# Designing a minibinder for a Fis family transcriptional regulator

The target is a Fis family transcriptional regulator from Burkholderiaceae, possibly a single domain of it.

Target sequence: MKPNRKFSQKAMLLPLPMAYVRDASLTAHLAFAVCRAGQGNRHQLFQLIRMTYLSYLLWQDGYGDAAYELYCDAEGALEAAAEHAYATGDWSLSDDAIRLTQDIVRIYDEQMSSVCRQHYLQCSAKLDRLLRVEIPNKIGRREARAA

Starting binder sequence: MTEAEIILEFLKYLLEEHGDKLSPSLRDSIQQVYEVLAKIVAQGDNVDAADESARMLLDFLIRQYPDESPEIRELMRRAAQ

Predicted structure:
Amino acid sequence: MKPNRKFSQKAMLLPLPMAYVRDASLTAHLAFAVCRAGQGNRHQLFQLIRMTYLSYLLWQDGYGDAAYELYCDAEGALEAAAEHAYATGDWSLSDDAIRLTQDIVRIYDEQMSSVCRQHYLQCSAKLDRLLRVEIPNKIGRREARAA
Amino acid sequence: MTEAEIILEFLKYLLEEHGDKLSPSLRDSIQQVYEVLAKIVAQGDNVDAADESARMLLDFLIRQYPDESPEIRELMRRAAQ
Repeated sequence: MKPNRKFSQKAMLLPLPMAYVRDASLTAHLAFAVCRAGQGNRHQLFQLIRMTYLSYLLWQDGYGDAAYELYCDAEGALEAAAEHAYATGDWSLSDDAIRLTQDIVRIYDEQMSSVCRQHYLQCSAKLDRLLRVEIPNKIGRREARAA
Repeated sequence: MTEAEIILEFLKYLLEEHGDKLSPSLRDSIQQVYEVLAKIVAQGDNVDAADESARMLLDFLIRQYPDESPEIRELMRRAAQ
């Protein structure tokens, strides 16, 4: 959903509207359900990958209770799933990818319910820039660099 | 009723009773999930995988729509025993 209008700076400190959060979380849960059932496609896999990176960016801003290693492992598993799918046409997830993505969907639900609009929009903009880089291990590569 | 069959009824309910409140993209996603899970259930293959996929989604939907489907809530309560 695109932002409707640019309004007061005070509104930007508010949480996301409840309907928006519900719709975003439902979208992620729907994508995960078909992928877990072995019936995902390119679209749903990329929805899970996008969710994983957004969750990581929100986590860097202090939202959600997770370990850095969860995101590194999930990135690796989902990138491997995408590479496999492009090579073979098989869009299934490994058992590890399922387990890791399940944890992230749960964290994402909490993050979306608590993030303020300003931080959400900032993380969304960072996500768009991050996804333009066609390099694997974006999370691990970023953390491997000293500040 | 299996958890996969319960989720199919819930998704159908959402489309029928709340479709005008859902974005076009979300309606399409719900329809896609419905068609995928219905095919798996009908074919009988991977029924256990379909039930595992349905459990997490159903828990989420019940939490987000607590008053929308008393019959489905009762089926879930009975299945949990």

Every structure and every effect on binding described here comes from computation, not measurement.

## The faces of binder helices 2 and 3

Step 1 makes V33I and Q64L in the starting design, the first baseline. Binder Val33, in helix 2, rests against target Leu30 and Val34, while Gln64, in helix 3, meets target Arg22. Predicted affinity falls sharply. The complex cannot be modelled reliably, and either substitution could be responsible.

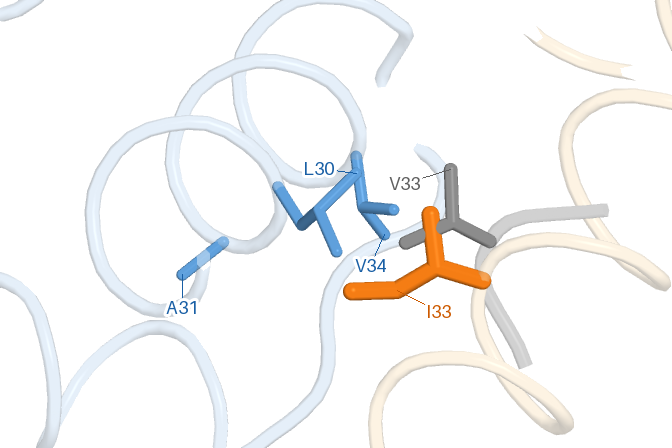
V33I beside target Leu30, Ala31 and Val34, with the old side chain gray, the new one orange and target residues blue. Dashes in these pictures mark polar contacts in a single prediction; the discussion ignores those that don't recur across predictions.

Step 2, M56I, replaces a helix 3 methionine that reaches target His29, Phe32, Gln102, Val105 and Arg106. Predicted affinity falls. Isoleucine keeps only Gln102, and binder Ser53 and Leu57 also lose contacts. A branched side chain may sit awkwardly here.

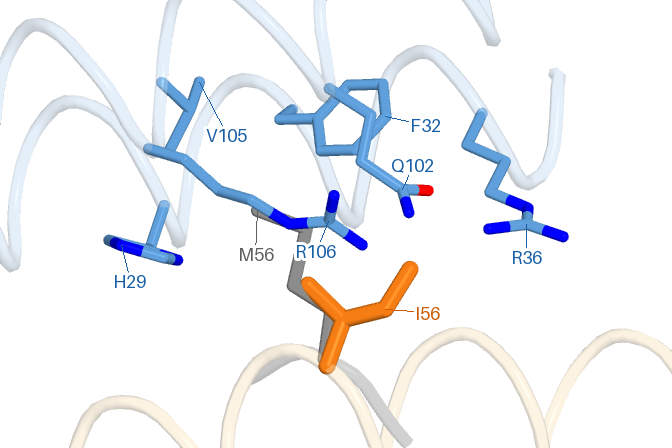
M56I among target His29, Phe32, Gln102, Val105 and Arg106.

Step 3 combines L26E and I40L in helix 2. Binder Leu26 lies against target Asp23 and Leu26, and binder Ile40 against target Gln39. The pair lowers predicted affinity. Leu40 still meets Gln39, but Glu26 loses Asp23, and binder Gln32 loses its hydrogen bond to target Gln44. Repulsion between glutamate and aspartate is a plausible cause, though untested alone.

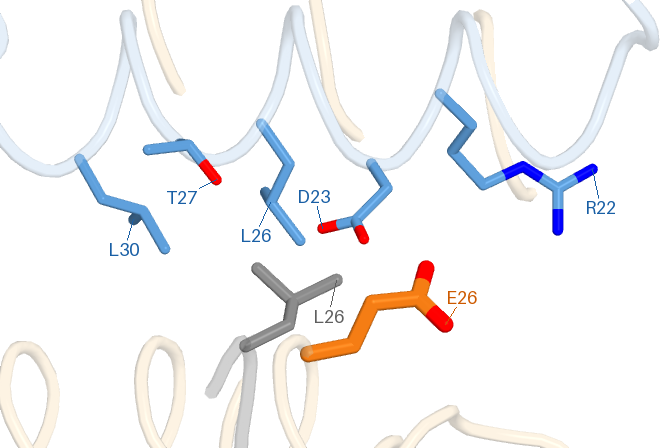
L26E near target Asp23, Leu26 and Thr27.

In step 4, L61N changes a helix 3 leucine that only grazes target Leu26. Predicted affinity drops steeply. Asn61 makes no lasting contact, and the neighbors rearrange: binder Leu57 slips from target Leu30 to Leu26, and Phe60 leaves that leucine. Leu61 probably supports the binding face through hydrophobic packing that asparagine cannot supply.

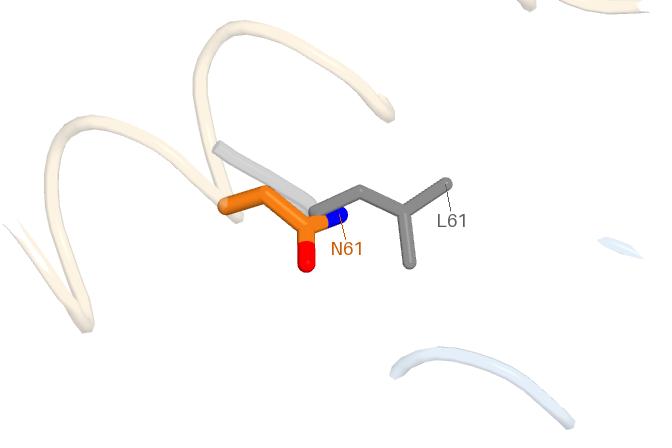
L61N with the old binder laid onto the new pose and no target residue near enough to draw.

Step 5 pairs L37Y with Y65D. Binder Leu37, in helix 2, brushes target Ala37, and the loop residue Tyr65 leans on and hydrogen bonds to target Arg22. Predicted affinity goes down. Neither new residue engages the target, and binder Ser53 loses target Ala33. Aspartate could in principle pair with Arg22 but may be too short, although L37Y could also explain the result.

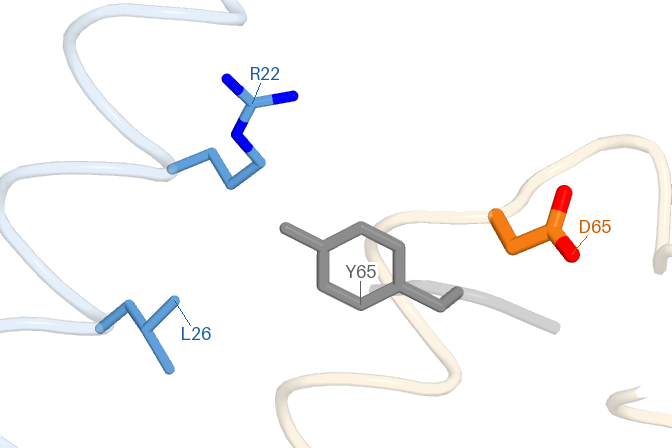
Y65D beside target Arg22 and Leu26.

Step 6, M56P, returns to the methionine spanning target His29, Phe32 and their neighbors. Predicted affinity is essentially unchanged, and the baseline stays. Proline keeps only target Gln102, just as isoleucine does, while binder Ser29 gains target Leu30. The contacts do not explain why proline, usually disruptive in a helix, fares better.

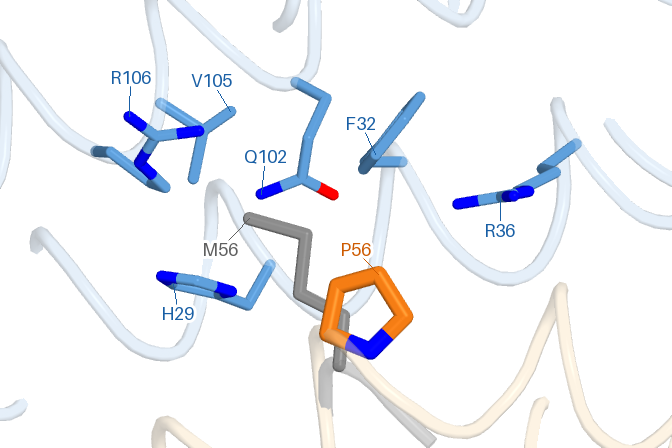
M56P among target His29, Phe32, Gln102, Val105 and Arg106.

## Positions 32 and 53 and the surrounding surface

Step 7 makes Q32R in helix 2, where the binder's glutamine hydrogen bonds to target Gln44. Predicted affinity rises, and this design becomes the baseline. Arg32 bonds instead to the backbone of target Gln39, in a loop, and binder Leu26 picks up target Thr27. Arginine's reach and its ability to donate hydrogen bonds probably suit that exposed backbone.

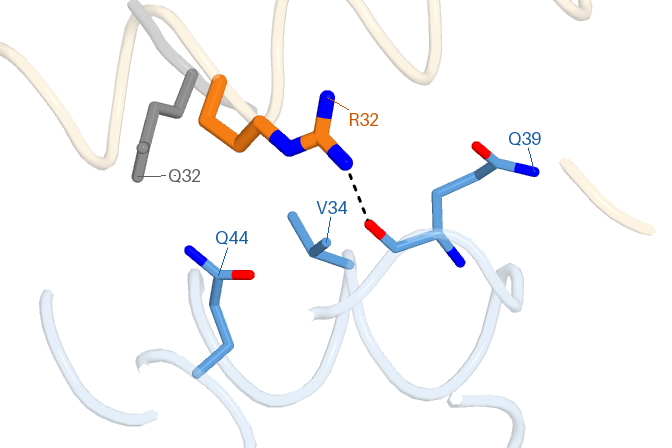
Q32R with target Val34, Gln39 and Gln44.

Step 8 tries R32Y and S53R. Binder Arg32 holds the target Gln39 backbone, while Ser53, in helix 3, nestles against target Ala33 and bonds to the Ala37 backbone. A large fall in predicted affinity follows. No dependable pose emerges; losing Arg32 and crowding the serine's site are both possible causes.

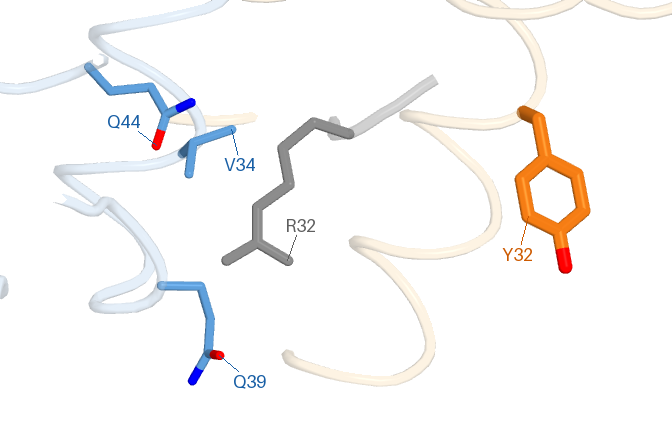
R32Y laid onto the earlier pose, near target Val34, Gln39 and Gln44.

Step 9 brings V36S, at a helix 2 valine touching target Gln39, and Q64R, at the glutamine beside target Arg22. Predicted affinity falls a long way. Ser36 now meets target Val34, Arg64 forms hydrogen bonds with target Arg22 (through backbone) and Ser113, and binder Ser53 loses its bond to target Ala37. The smaller hydrophobic surface at 36, or like charges near Arg22, may outweigh the new bonds.

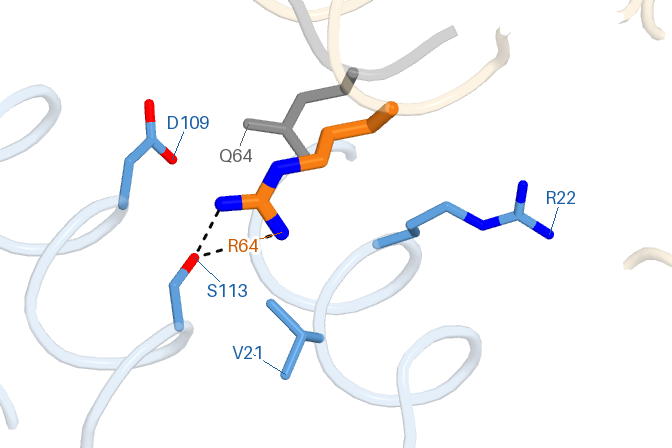
Q64R with target Arg22, Asp109 and Ser113.

Step 10 tests S53W alone, replacing the serine next to target Ala33 and Ala37. Predicted affinity plunges. Tryptophan lies across target Phe32, Ala33 and Arg36 without the backbone bond, and the binder shifts: its Leu26 leaves the target, and its Arg32 moves to target Asp23, Leu26 and Thr27. The ring is probably too bulky for this close approach between helices.

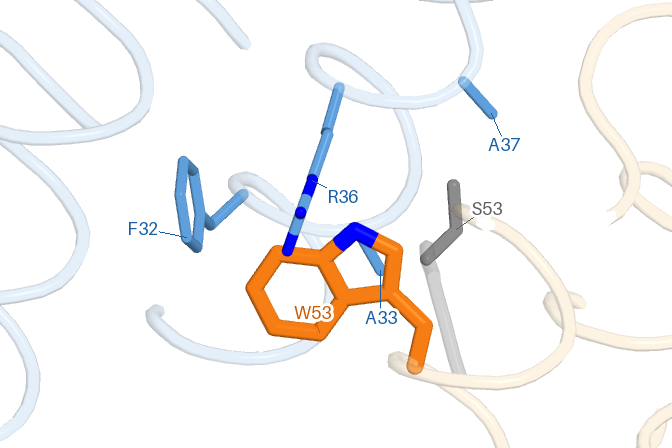
S53W against target Phe32, Ala33, Arg36 and Ala37.

## The interface edges and target Arg36

Step 11 combines L14F in helix 1 with S29H in helix 2. Binder Leu14 skims target Leu26, and Ser29 lightly contacts target Leu30 and Gln47. Predicted affinity declines. Phe14 stays clear of the target and His29 settles against Leu30, but the binder loses its contact with target Thr27 and its bond to Ala37. Either larger ring could be disturbing the fit.

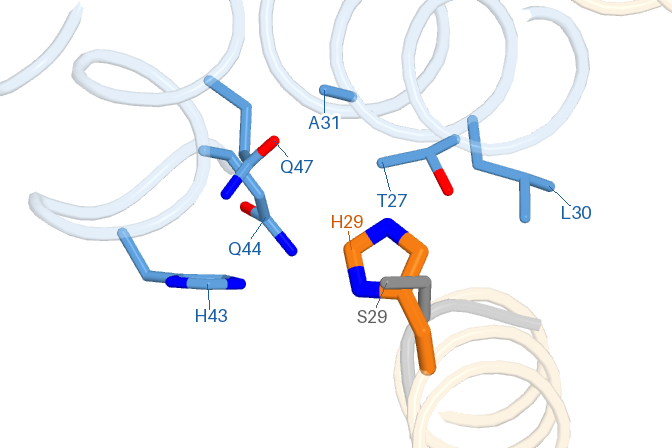
S29H near target Thr27, Leu30, His43 and Gln47.

In step 12, E52I and S53K alter adjacent helix 3 residues. In this baseline, binder Glu52 only just reaches target Arg36, and Ser53 sits by target Ala33 and Ala37. Predicted affinity falls heavily. The pose is too uncertain to read contacts from. A long, positive lysine near Arg36 is a reasonable suspect, but the isoleucine may contribute.

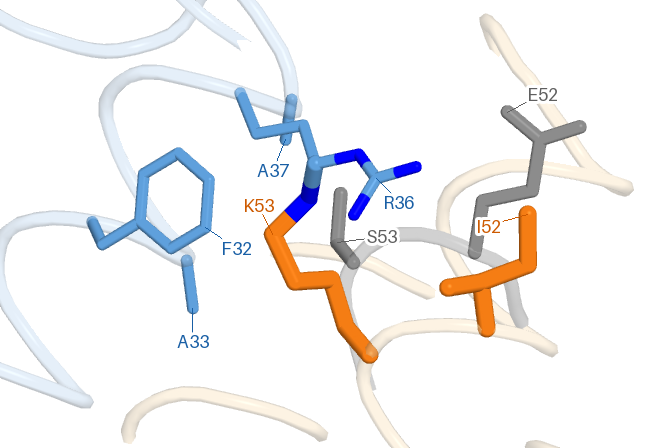
S53K and E52I with target Phe32, Ala33, Arg36 and Ala37.

Step 13 makes E52N, at the same glutamate on the fringe of target Arg36, and R55A, at a helix 3 arginine with no stable target contact. Predicted affinity holds about level, so the baseline is kept. Asn52 gains a backbone hydrogen bond with Arg36, Ala55 stays unengaged, and binder Ser53 loses its bond to target Ala37. Neither original charge appears essential, at least when both go together.

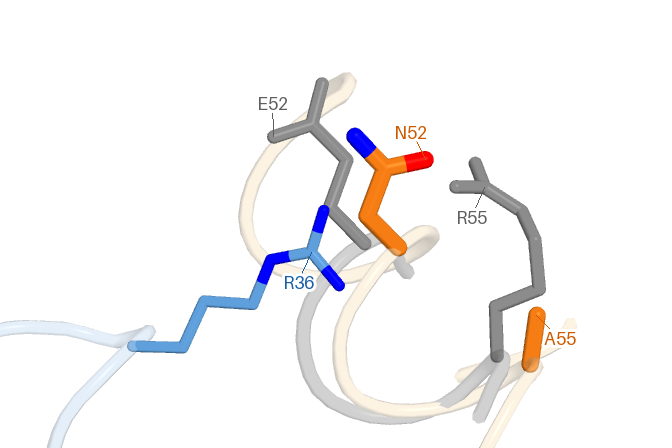
E52N and R55A with target Arg36.

## Helix 2 and the turn into helix 3

Step 14, V33R, replaces the binder valine lying against target Leu30 and Val34. The fall in predicted affinity is severe. No trustworthy pose is found, probably because a long, charged side chain fits poorly against this hydrophobic patch.

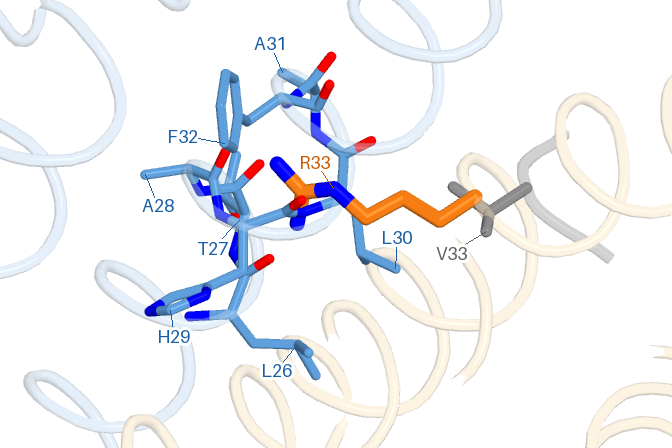
V33R laid onto the earlier pose, near target Thr27, Leu30 and Ala31.

Step 15 pairs R32A with R55L. Binder Arg32 bonds to the target Gln39 backbone, whereas Arg55 has no regular partner on the target. Predicted affinity sinks markedly. Neither replacement contacts the target, and the bond from binder Ser53 to target Ala37 disappears. Losing Arg32 is the likelier cause, although leucine at 55 is not tested alone.

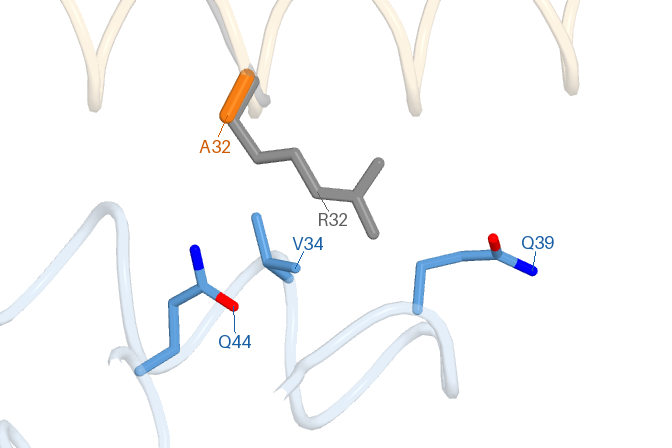
R32A with target Val34, Gln39 and Gln44.

Step 16 makes H18F, at a helix 1 position that does not engage the target, and R32Q, at the arginine bonded to target Gln39. Predicted affinity falls. Phe18 also stays out of contact, and Gln32 returns to target Gln44. This mirrors step 7 and supports a preference for arginine, though H18F may play a part.

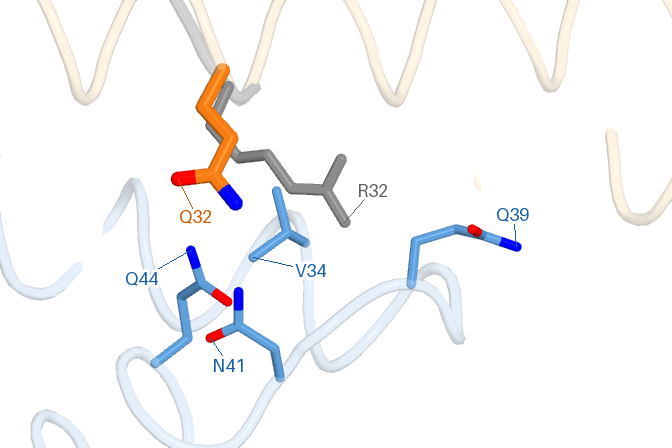
R32Q with target Val34, Gln39, Asn41 and Gln44.

Step 17, S29N, changes the binder serine that brushes target Leu30 and Gln47. Predicted affinity ends up lower. Asparagine adds only glancing contacts with target Thr27 and His43, and binder Ser53 again loses its bond to target Ala37. Together with step 11, this suggests that position 29 has little room to spare.

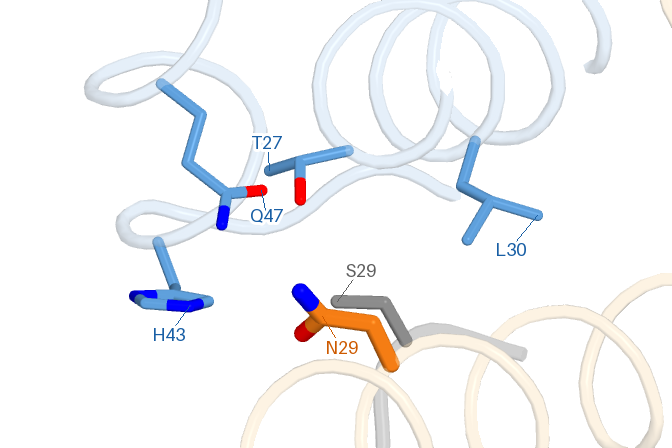
S29N among target Thr27, Leu30, His43 and Gln47.

Step 18 combines G44T and S53N. Binder Gly44, in the loop before helix 3, makes no sustained target contact, and Ser53 meets target Ala33 and the Ala37 backbone. Predicted affinity rises sharply, giving a new baseline. Thr44 grazes target Ala37 and Gln39, while Asn53 stays against Ala33 and hydrogen bonds to its backbone and to target Arg36.

The binder also shifts. Its Leu26 disengages, and its Arg32 forms a salt bridge with target Asp23, a hydrogen bond with Thr27 and a contact with target Leu26. S53W produces the same Arg32 contacts with the opposite outcome, so they alone cannot explain the gain. Asparagine's compact polar group may suit the shifted pose, but its effect cannot be separated from that of Thr44.

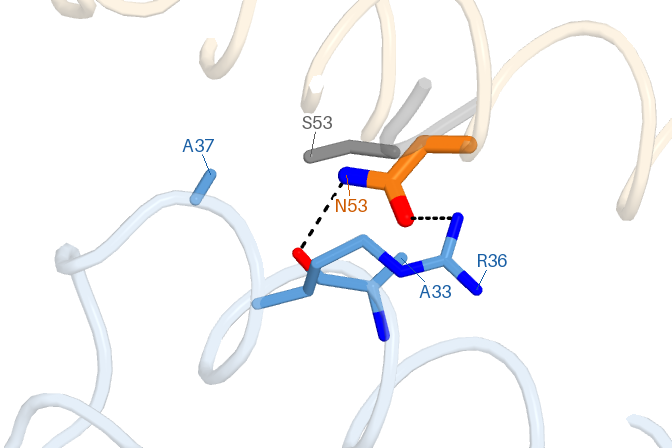
S53N with target Ala33, Arg36 and Ala37.

## The resulting complex

The best design overall carries Q32R, G44T and S53N. Its predicted affinity is far above that of the starting design, and its interface is modelled with confidence.

Final binder sequence: MTEAEIILEFLKYLLEEHGDKLSPSLRDSIQRVYEVLAKIVAQTDNVDAADENARMLLDFLIRQYPDESPEIRELMRRAAQ

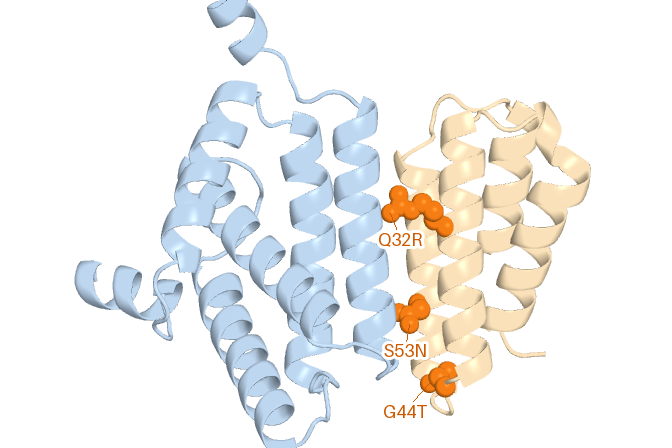
The whole final complex, with the target pale blue, the binder pale orange and side chains that differ from the start as orange spheres.

## What this target wants from a binder

The predictions favor a hydrophobic center along the target helix running from Arg22 to Ala37. In the final model, binder Val36, Ile40, Met56, Leu57 and Phe60 cover target Leu26, His29, Leu30, Phe32, Ala33 and Val34. Binder Val33 and Leu61 are worth keeping nonpolar too, although neither is among the final direct contacts.

Around that center, the predictions favor arginine at binder position 32 and a compact hydrogen-bonding residue at 53, best as asparagine accompanied by Thr44. Binder Asp59 and Arg63 form salt bridges with target Arg106 and Asp109, respectively, though neither is varied here. Binder Gln64 and Tyr65 meet target Arg22, and every tested pair that changes either one lowers predicted affinity.

The models disfavor tryptophan at binder position 53, and probably other long side chains there. They also argue against arginine at 33, asparagine at 61, isoleucine at 56 and enlarging Ser29. Extra contacts alone do not raise predicted affinity; the favored side chains appear to be those that let the helices fit closely.